The starting design is a 122-residue nanobody set against a glutaredoxin family protein from Bacillaceae. Every structure and binding outcome here comes from computation rather than experiment.

Target: MNIVVYSHSNCIYCNHQKQWMEENNIEFQEKDIKNDQESYMEFLKIKAPGTPFTIIKTKKTEHQIIGFNKEQLTKLLLQPNRMEQ

Starting design: QVQLQESGGGLVQAGGSLRLSCAASGNIFGIIIAGWYRQAPGKERELVAGITSSGSANYADSVKGRFTISRDNAKNTVYLQMNSLKPEDTAVYYCAVLVLLRKNSKGSKPYWGQGTQVTVSS

The two are predicted to dock like this:
């Protein structure tokens, strides 16, 4: 399972989401669209709808979460059998 | 509240040049990143060039060495200088900008221009 979060430092909800993920021992790759060249080009290429923008890839599926949606993140990442069938 | 005005398109012969402008107006603290995209008939809209608030620029392979993206932060304006134009560059060109409305905002979303036509004749 791969988790990517597109974020920038001026984004309050990005900072809240990263803190929540760290508190719950969720590993993720931060993609800093302000300071990292590859990250902002990816954000632009995928036409991301805003920040934070979270992509969760499993073996079978991909989930895209717009904004800090704690309910959806909890269902996908903290529930038993979180790998999608 | 944020409005984008694109300009600079038109008809040009192959080998010619055009400069596109995208001016953002409204209550804007700043632009975090911006991109120029293009869409030819029957194709998906594709990223052509991107630029950060610091001026770091990147390009699609098809335009490297011919196109230059730049920005004027004082005017909240993003430019695309297009040189050595080819017929395959013919498309509607769109700018998109990710803006901050305040120094720190809850989230950020991009705003899109309405598009400007570029036509390159052989």
């Amino acid at each position: 399972m791969n988790i990517v979060v597109y974020s920038h430092s001026n984004c309050i909800y990005c900072n809240h989401q990263k803190q929540w993920m760290e508190e719950n021992n969720i590993e993720f790759q931060e993609k800093d669209i302000k300071n990292d060249q590859e990250s902002y080009m990816e954000f632009l290429k995928i036409k991301a709808p805003g920040t934070p923008f979270t992509i969760i890839k499993t073996k079978k599926t991909e989930h895209q979460i717009i904004g800090f949606n704690k309910e959806q993140l909890t269902k996908l990442l903290l529930q038993p059998n979180r790998m999608e069938q | 509240q944020v409005q984008l005005q694109e300009s600079g398109g038109g008809l040009v012969q192959a080998g010619g040049s055009l400069r596109l402008s995208c001016a953002a107006s409204g209550n804007i603290f700043g632009i975090i990143i911006a991109g120029w995209y293009r869409q030819a008939p029957g194709k998906e809209r594709e990223l052509v060039a991107g630029i950060t608030s610091s001026g770091s620029a990147n390009y699609a392979d098809s335009v490297k060495g011919r196109f230059t993206i730049s920005r004027d932060n004082a005017k909240n304006t993003v430019y695309l200088q297009m040189n050595s134009l080819k017929p395959e560059d013919t498309a509607v060109y769109y700018c998109a900008v990710l803006v901050l409305l305040r120094k720190n905002s809850k989230g950020s979303k991009p705003y899109w221009g309405q598009g400007t036509q570029v036509t390159v004749s052989s």

Residues are numbered sequentially along each chain, not by an antibody scheme. The binder's I33 (CDR1), CDR2 and framework residues Y37 and L47 cover the target helix running from Q37 to K45. Framework R45 and W112 meet the target's K47, while CDR3 reaches across target residues H8, N10, I12, Y13, P49 and T51. Each trial edits the parent, meaning the best design so far.

Problem: What does P110L, in CDR3, do in trial 1?

Solution: Predicted affinity is much higher. Proline only packs against the target's P49, whereas leucine keeps that contact and adds a hydrogen bond between the two backbones. Proline has no backbone NH to donate, so supplying one probably helps the loop pair with the target. The binder's K106 and S108 also gain hydrogen bonds, to target I12 and T51. The edit is kept.

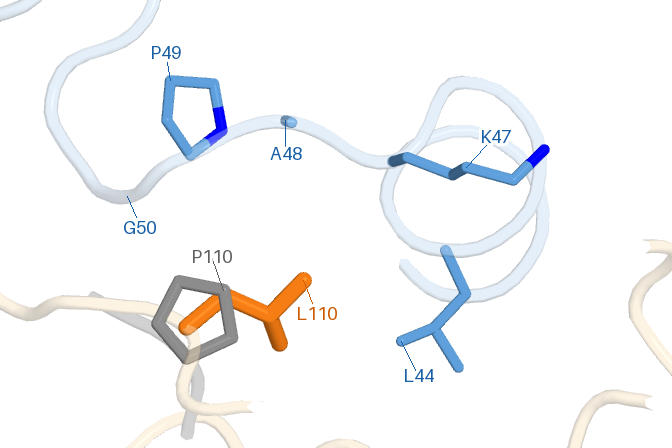
P110L is shown near the target's K47, A48 and P49, with the old side chain gray, the new one orange and target residues blue. Here and below, any dashes link polar atoms that lie close in one sampled model; the text goes by what most predictions agree on, which may be fewer bonds.

Problem: Trial 2 combines R102Q and N104D in CDR3. How does it fare?

Solution: Predicted binding is improved. Neither residue at 102 holds a steady contact, and D104 only grazes the target's I12, against which asparagine packs. Elsewhere, the backbone of binder G50 gains a hydrogen bond to target Y40, and S105 loses one to target N10. The local contacts do not explain the gain. Both edits carry forward.

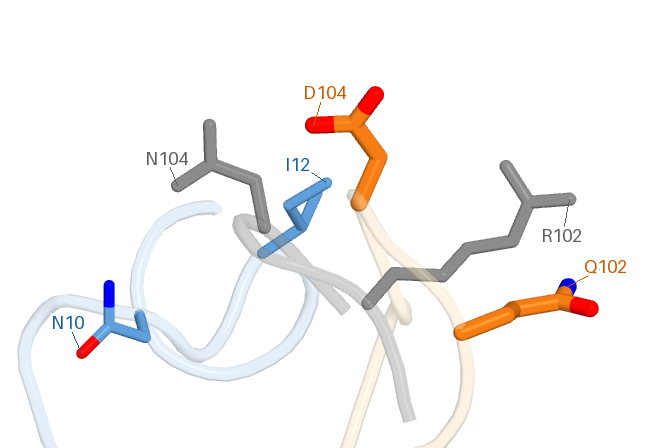
R102Q and N104D are shown with the target's N10 and I12.

Problem: What follows from A57L, in CDR2, in trial 3?

Solution: The design is predicted to bind worse. Alanine brushes the target's Y40, and leucine merely brushes Y40 and Q37. Binder S56 gains contacts with Y40, but binder G50 loses its bond there, suggesting a slightly disturbed loop. The parent stays.

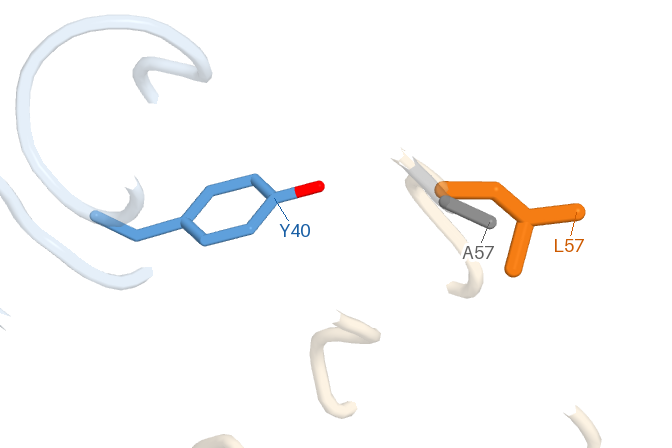
A57L is shown beside the target's Y40.

Problem: How do A57T in CDR2 and L98I in CDR3 perform in trial 4?

Solution: Predicted affinity is lower, and both are dropped. Threonine is as marginal to the target's Y40 as alanine, and isoleucine rests on target F43 as leucine does. Binder G50 again loses its bond to Y40, though either edit could be responsible.

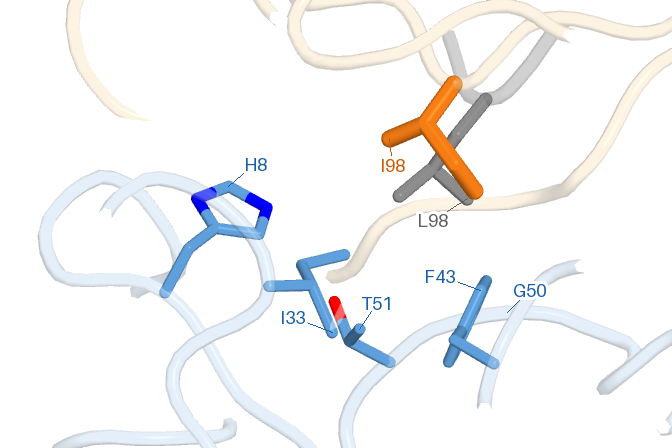
L98I is shown with the target's H8, I33, F43, G50 and T51.

Problem: Trial 5 tries L110I in CDR3. What happens?

Solution: Predicted binding is essentially unchanged. Isoleucine preserves both the packing and the backbone bond with the target's P49. It also reaches target F43, while binder L98 loses that contact. Either branched hydrophobic side chain seems to suit the site, and the parent keeps leucine.

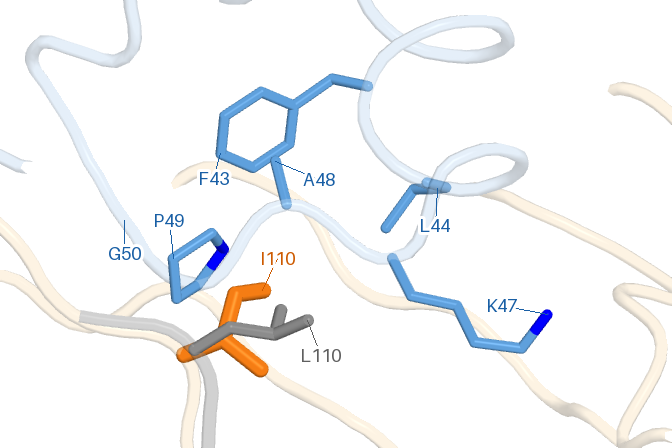
L110I is shown with the target's F43, K47 and P49.

Problem: What comes of S56N in CDR2 with K103T in CDR3 in trial 6?

Solution: The pair is predicted to boost binding. Serine bonds to the target's Q37 and, through its backbone, to Y40. Asparagine keeps the backbone bond and trades Q37 for a second bond to Y40, while binder N58 loses one there. Position 103 has no steady contact before or after. The amide may suit the tyrosine hydroxyl, but its effect is not isolated. Both edits join the parent.

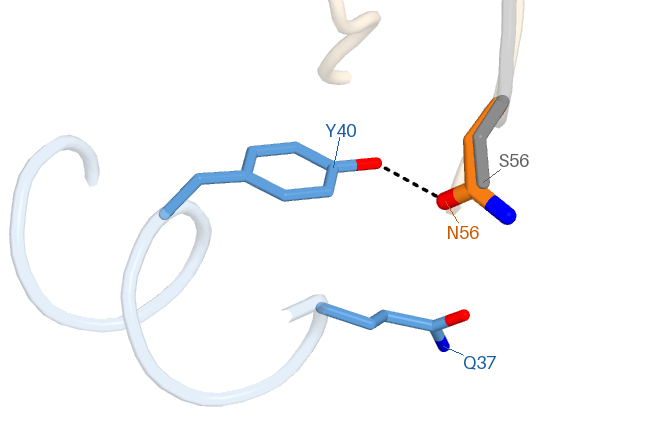
S56N is shown with the target's Q37 and Y40.

Problem: Trial 7 makes K106A and K109L in CDR3. What is the result?

Solution: Predicted binding is reduced, so the parent stands. K106 lightly touches the target's Y13, T51 and P52, and alanine retains only Y13. Either residue at 109 skims target P49 and G50. Such faint contacts leave the decline unexplained.

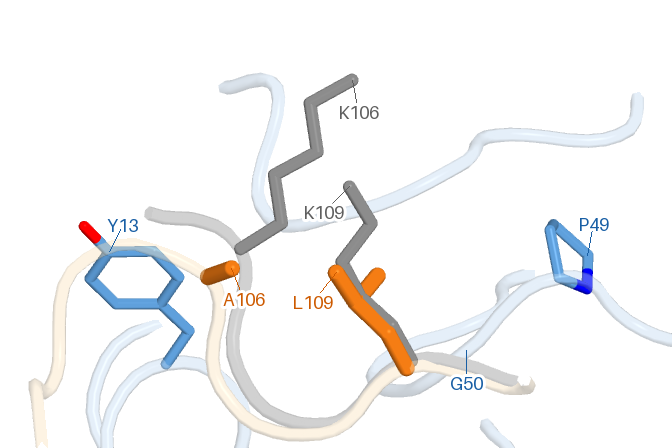
K106A and K109L are shown with the target's Y13, P49 and G50.

Problem: How does trial 8 turn out, with G50R and N56S in CDR2?

Solution: This variant is predicted to bind worse and is set aside. Arginine replaces glycine's bond to target Y40 with packing on Q37 and Y40 and bonds to the target backbone at I33 and K34. Serine loses both of asparagine's bonds to Y40. The pose shifts, taking binder I33 off target F43 and L44 and breaking binder Y37's bond to L44. The new contacts apparently cannot replace that grip on the helix.

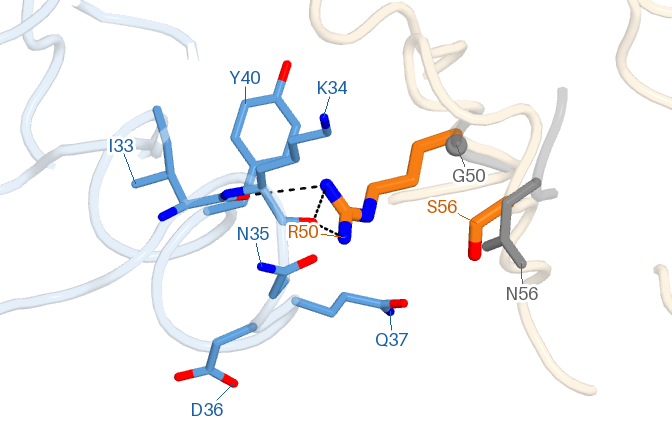
G50R and N56S are shown with the target's I33, K34, Q37 and Y40, with the old binder laid onto the new pose.

Problem: What do G35S in CDR1 and L110R in CDR3 do in trial 9?

Solution: Predicted affinity is far lower, and neither is kept. Serine presses on the target's L44, which glycine hardly reaches. Arginine retains leucine's contacts with target P49 and adds K47 and A48, but binder I33 loses target F43. Crowding at L44 or a positive charge beside the target's lysine could be to blame.

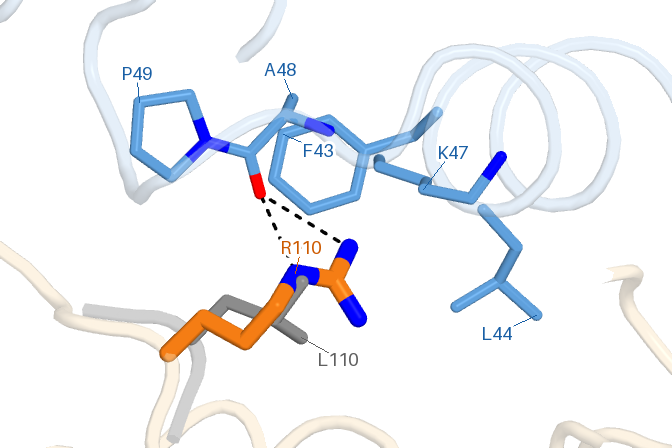
L110R is shown with the target's K47, A48 and P49.

Problem: What is the effect of S108E, in CDR3, in trial 10?

Solution: Predicted binding is sharply reduced. Glutamate keeps serine's hydrogen bonds to the target's H8 and T51 and adds packing on C11, yet binder L110 no longer packs on target P49. A longer, charged side chain probably fits poorly here and displaces the loop. Serine stays.

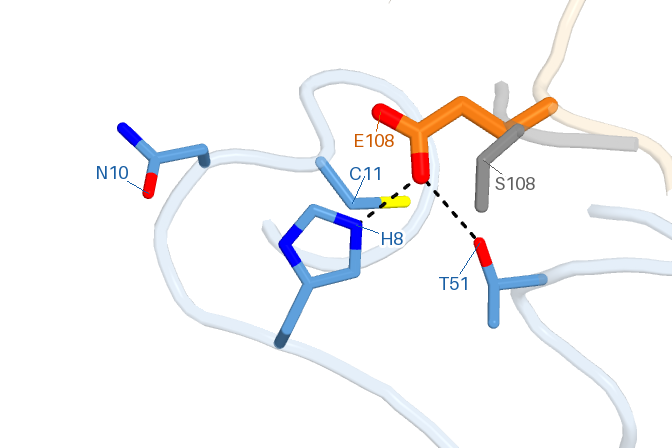
S108E is shown with the target's H8, N10, C11 and T51.

Problem: Trial 11 pairs I33P in CDR1 with D104E in CDR3. How does it do?

Solution: It is predicted to bind far worse and is discarded. No reliable pose emerges, so new contacts cannot be read. In the parent, binder I33 lies against the target's Y40, F43 and L44, while D104 has no steady partner. That makes proline the likelier cause, as it shortens the hydrophobic reach and constrains the backbone.

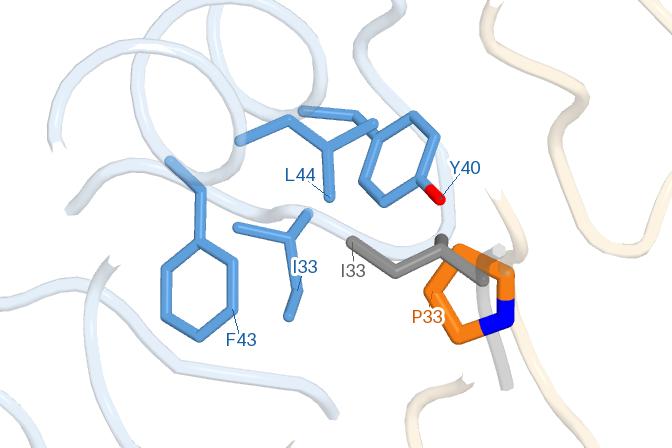
I33P is shown with the target's I33, Y40, F43 and L44.

Problem: What about A34L in CDR1 with L98N in CDR3, in trial 12?

Solution: These edits are predicted to diminish binding greatly, and the parent remains. The binder cannot be placed with confidence. In the parent, A34 scarcely meets the target's L44 and L98 packs on F43. Added bulk at 34 or a polar amide facing the aromatic ring could each be harmful.

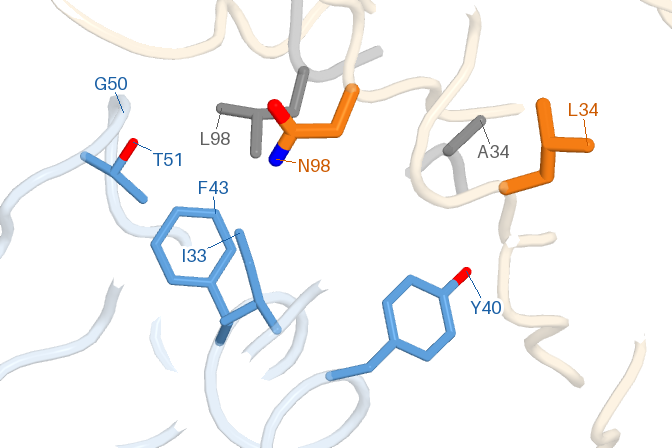
A34L and L98N are shown with the target's I33, Y40 and F43.

Problem: How do A34F in CDR1 and N56A in CDR2 fare in trial 13?

Solution: Predicted affinity is much lower, so both are dropped. Phenylalanine finds no steady partner, where alanine grazes the target's L44. A56 keeps the backbone bond to target Y40 but lacks asparagine's side-chain bond. Binder I33 also loses target F43, hinting that the large ring distorts its neighbourhood.

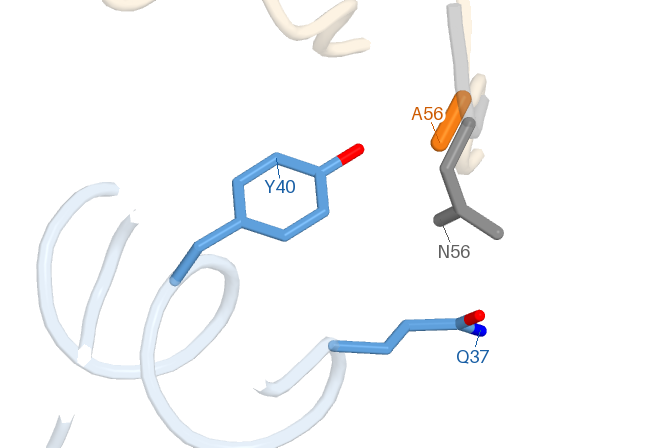
N56A is shown with the target's Q37 and Y40.

Problem: Trial 14 brings I33L in CDR1 and N58S in CDR2. What changes?

Solution: Predicted binding is about level, and the parent is retained. Leucine covers the target's Y40, F43 and L44 as isoleucine does, and adds target I33. Serine, like asparagine, meets target Y40 and M41, and also bonds to Q37. Binder G50 loses its bond to Y40, but preserving hydrophobic and polar character at these two sites appears sufficient.

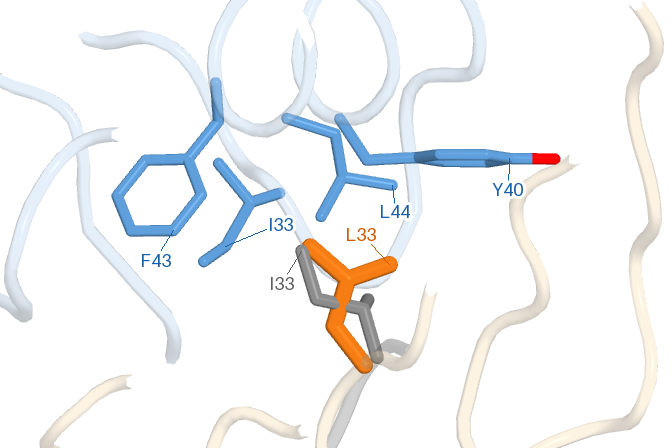
I33L is shown with the target's I33, Y40, F43 and L44.

Problem: What results from G107N and L110G, both in CDR3, in trial 15?

Solution: Predicted binding is heavily reduced, and the edits are dropped. Asparagine packs on the target's Y13, which glycine only brushes. G110 keeps the backbone bond to target P49 but loses leucine's packing, and binder I33, G50 and N56 each lose a contact with target Y40. The backbone bond alone may be insufficient, though N107 could share the blame.

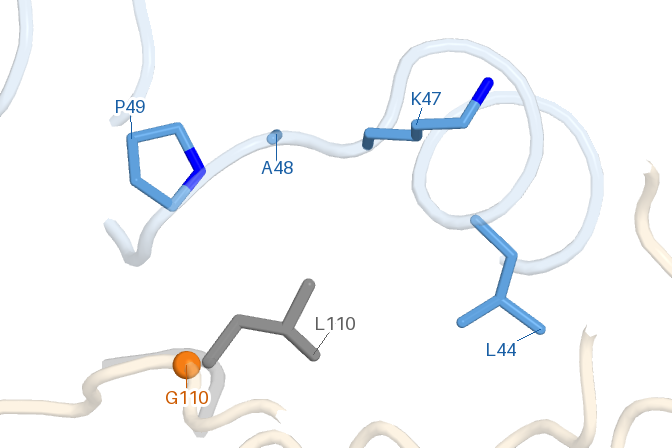
L110G is shown with the target's L44, K47, A48 and P49.

Problem: How does F29S in CDR1 with K109L in CDR3 come out in trial 16?

Solution: The design is predicted to bind better, and both edits are kept. Position 29 has no steady contact either way, and leucine skims the target's P49 and G50 just as lysine does. However, binder Q102 now bonds to the target backbone at N10 and I12, suggesting an indirect effect on CDR3. K109L also appears in trial 7, with the opposite outcome, so its own contribution is unclear.

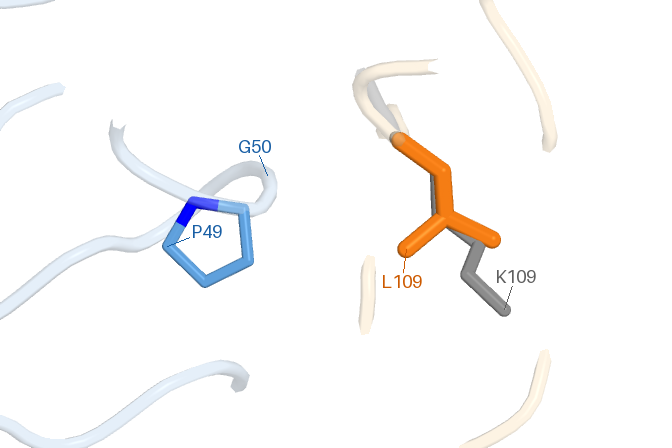
K109L is shown with the target's P49 and G50.

Problem: What does Q102M, in CDR3, do in trial 17?

Solution: Predicted affinity is lower. Glutamine bonds to the target backbone at N10 and I12 and packs on I12, whereas methionine, similar in length but lacking the amide, holds nothing steadily. Binder S105 and K106 leave target F68 and I66, and K106 turns to Y13. Glutamine stays.

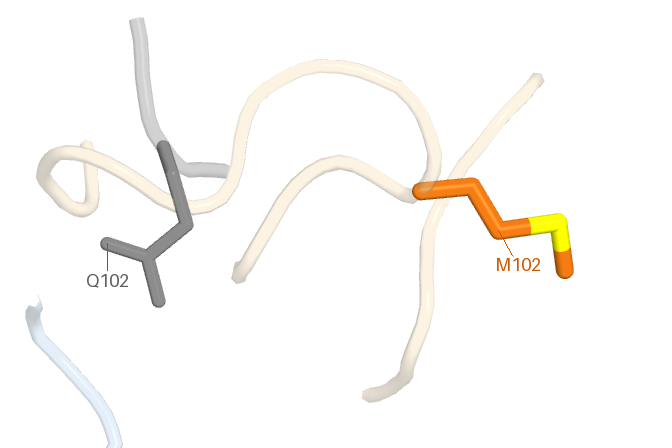
Q102M is shown with the old binder laid onto the new pose and no target residue near enough to draw.

Problem: Trial 18 makes G50S in CDR2. What follows?

Solution: The edit is predicted to diminish binding severely and is not kept. Glycine's backbone bond to the target's Y40 disappears, and serine only grazes Q37. As with arginine in trial 8, binder I33 loses target F43 and L44, and binder Y37 loses its bond to L44. Even a small side chain seems to prevent close seating on the helix.

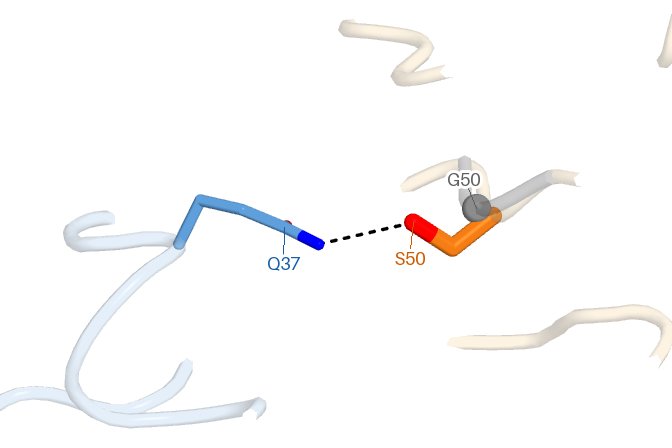
G50S is shown with the target's Q37, with the old binder laid onto the new pose.

Problem: What is the outcome of Q102V, in CDR3, in trial 19?

Solution: Predicted binding is reduced, and the parent stays. Valine loses all of glutamine's contacts with the target's N10 and I12, and the loop again leaves target I66 and F68 for Y13. Two differently shaped nonpolar residues behaving alike suggests that the amide anchors this loop arrangement.

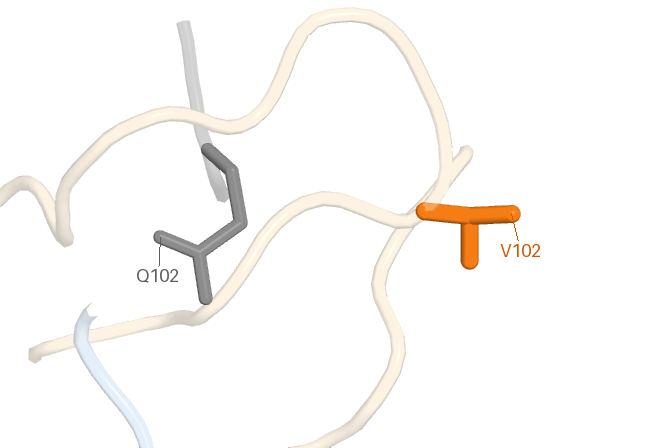
Q102V is shown with the old binder laid onto the new pose and no target residue within drawing range.

The best design overall is that of trial 16, carrying F29S, S56N, R102Q, K103T, N104D, K109L and P110L. Its interface is modelled with confidence, and its predicted affinity is far higher than the starting design's.

Final design: QVQLQESGGGLVQAGGSLRLSCAASGNISGIIIAGWYRQAPGKERELVAGITSSGNANYADSVKGRFTISRDNAKNTVYLQMNSLKPEDTAVYYCAVLVLLQTDSKGSLLYWGQGTQVTVSS

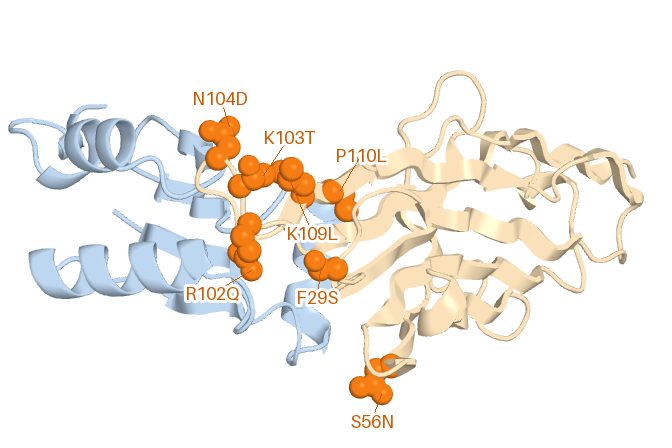
The final complex is shown with the target pale blue, the binder pale orange and side chains that differ from the start as orange spheres.

Against the target's Y40, F43 and L44, the predictions favor isoleucine or leucine at binder position 33, a hydrophobic residue at 98 and glycine at 50, with polar residues at 56 and 58 beside Y40. Binder Y37, R45, L47 and W112, never edited here, cover the target from M41 to K47.

In CDR3, the predictions favor leucine or isoleucine at 110, offering both packing and a backbone bond to target P49. They also favor a small serine at 108 for target H8 and T51, and glutamine at 102 for the target backbone at N10 and I12.

They disfavor a side chain at binder position 50, glutamate at 108, proline at 110, leucine at 57 and nonpolar replacements at 102. Bulk at 34, proline at 33, asparagine at 98 and arginine or glycine at 110 also look unfavorable, though each is seen only alongside another edit. Extra contacts are no guarantee of higher predicted affinity, especially when they cost the binder its hold on the target's F43, L44 or P49.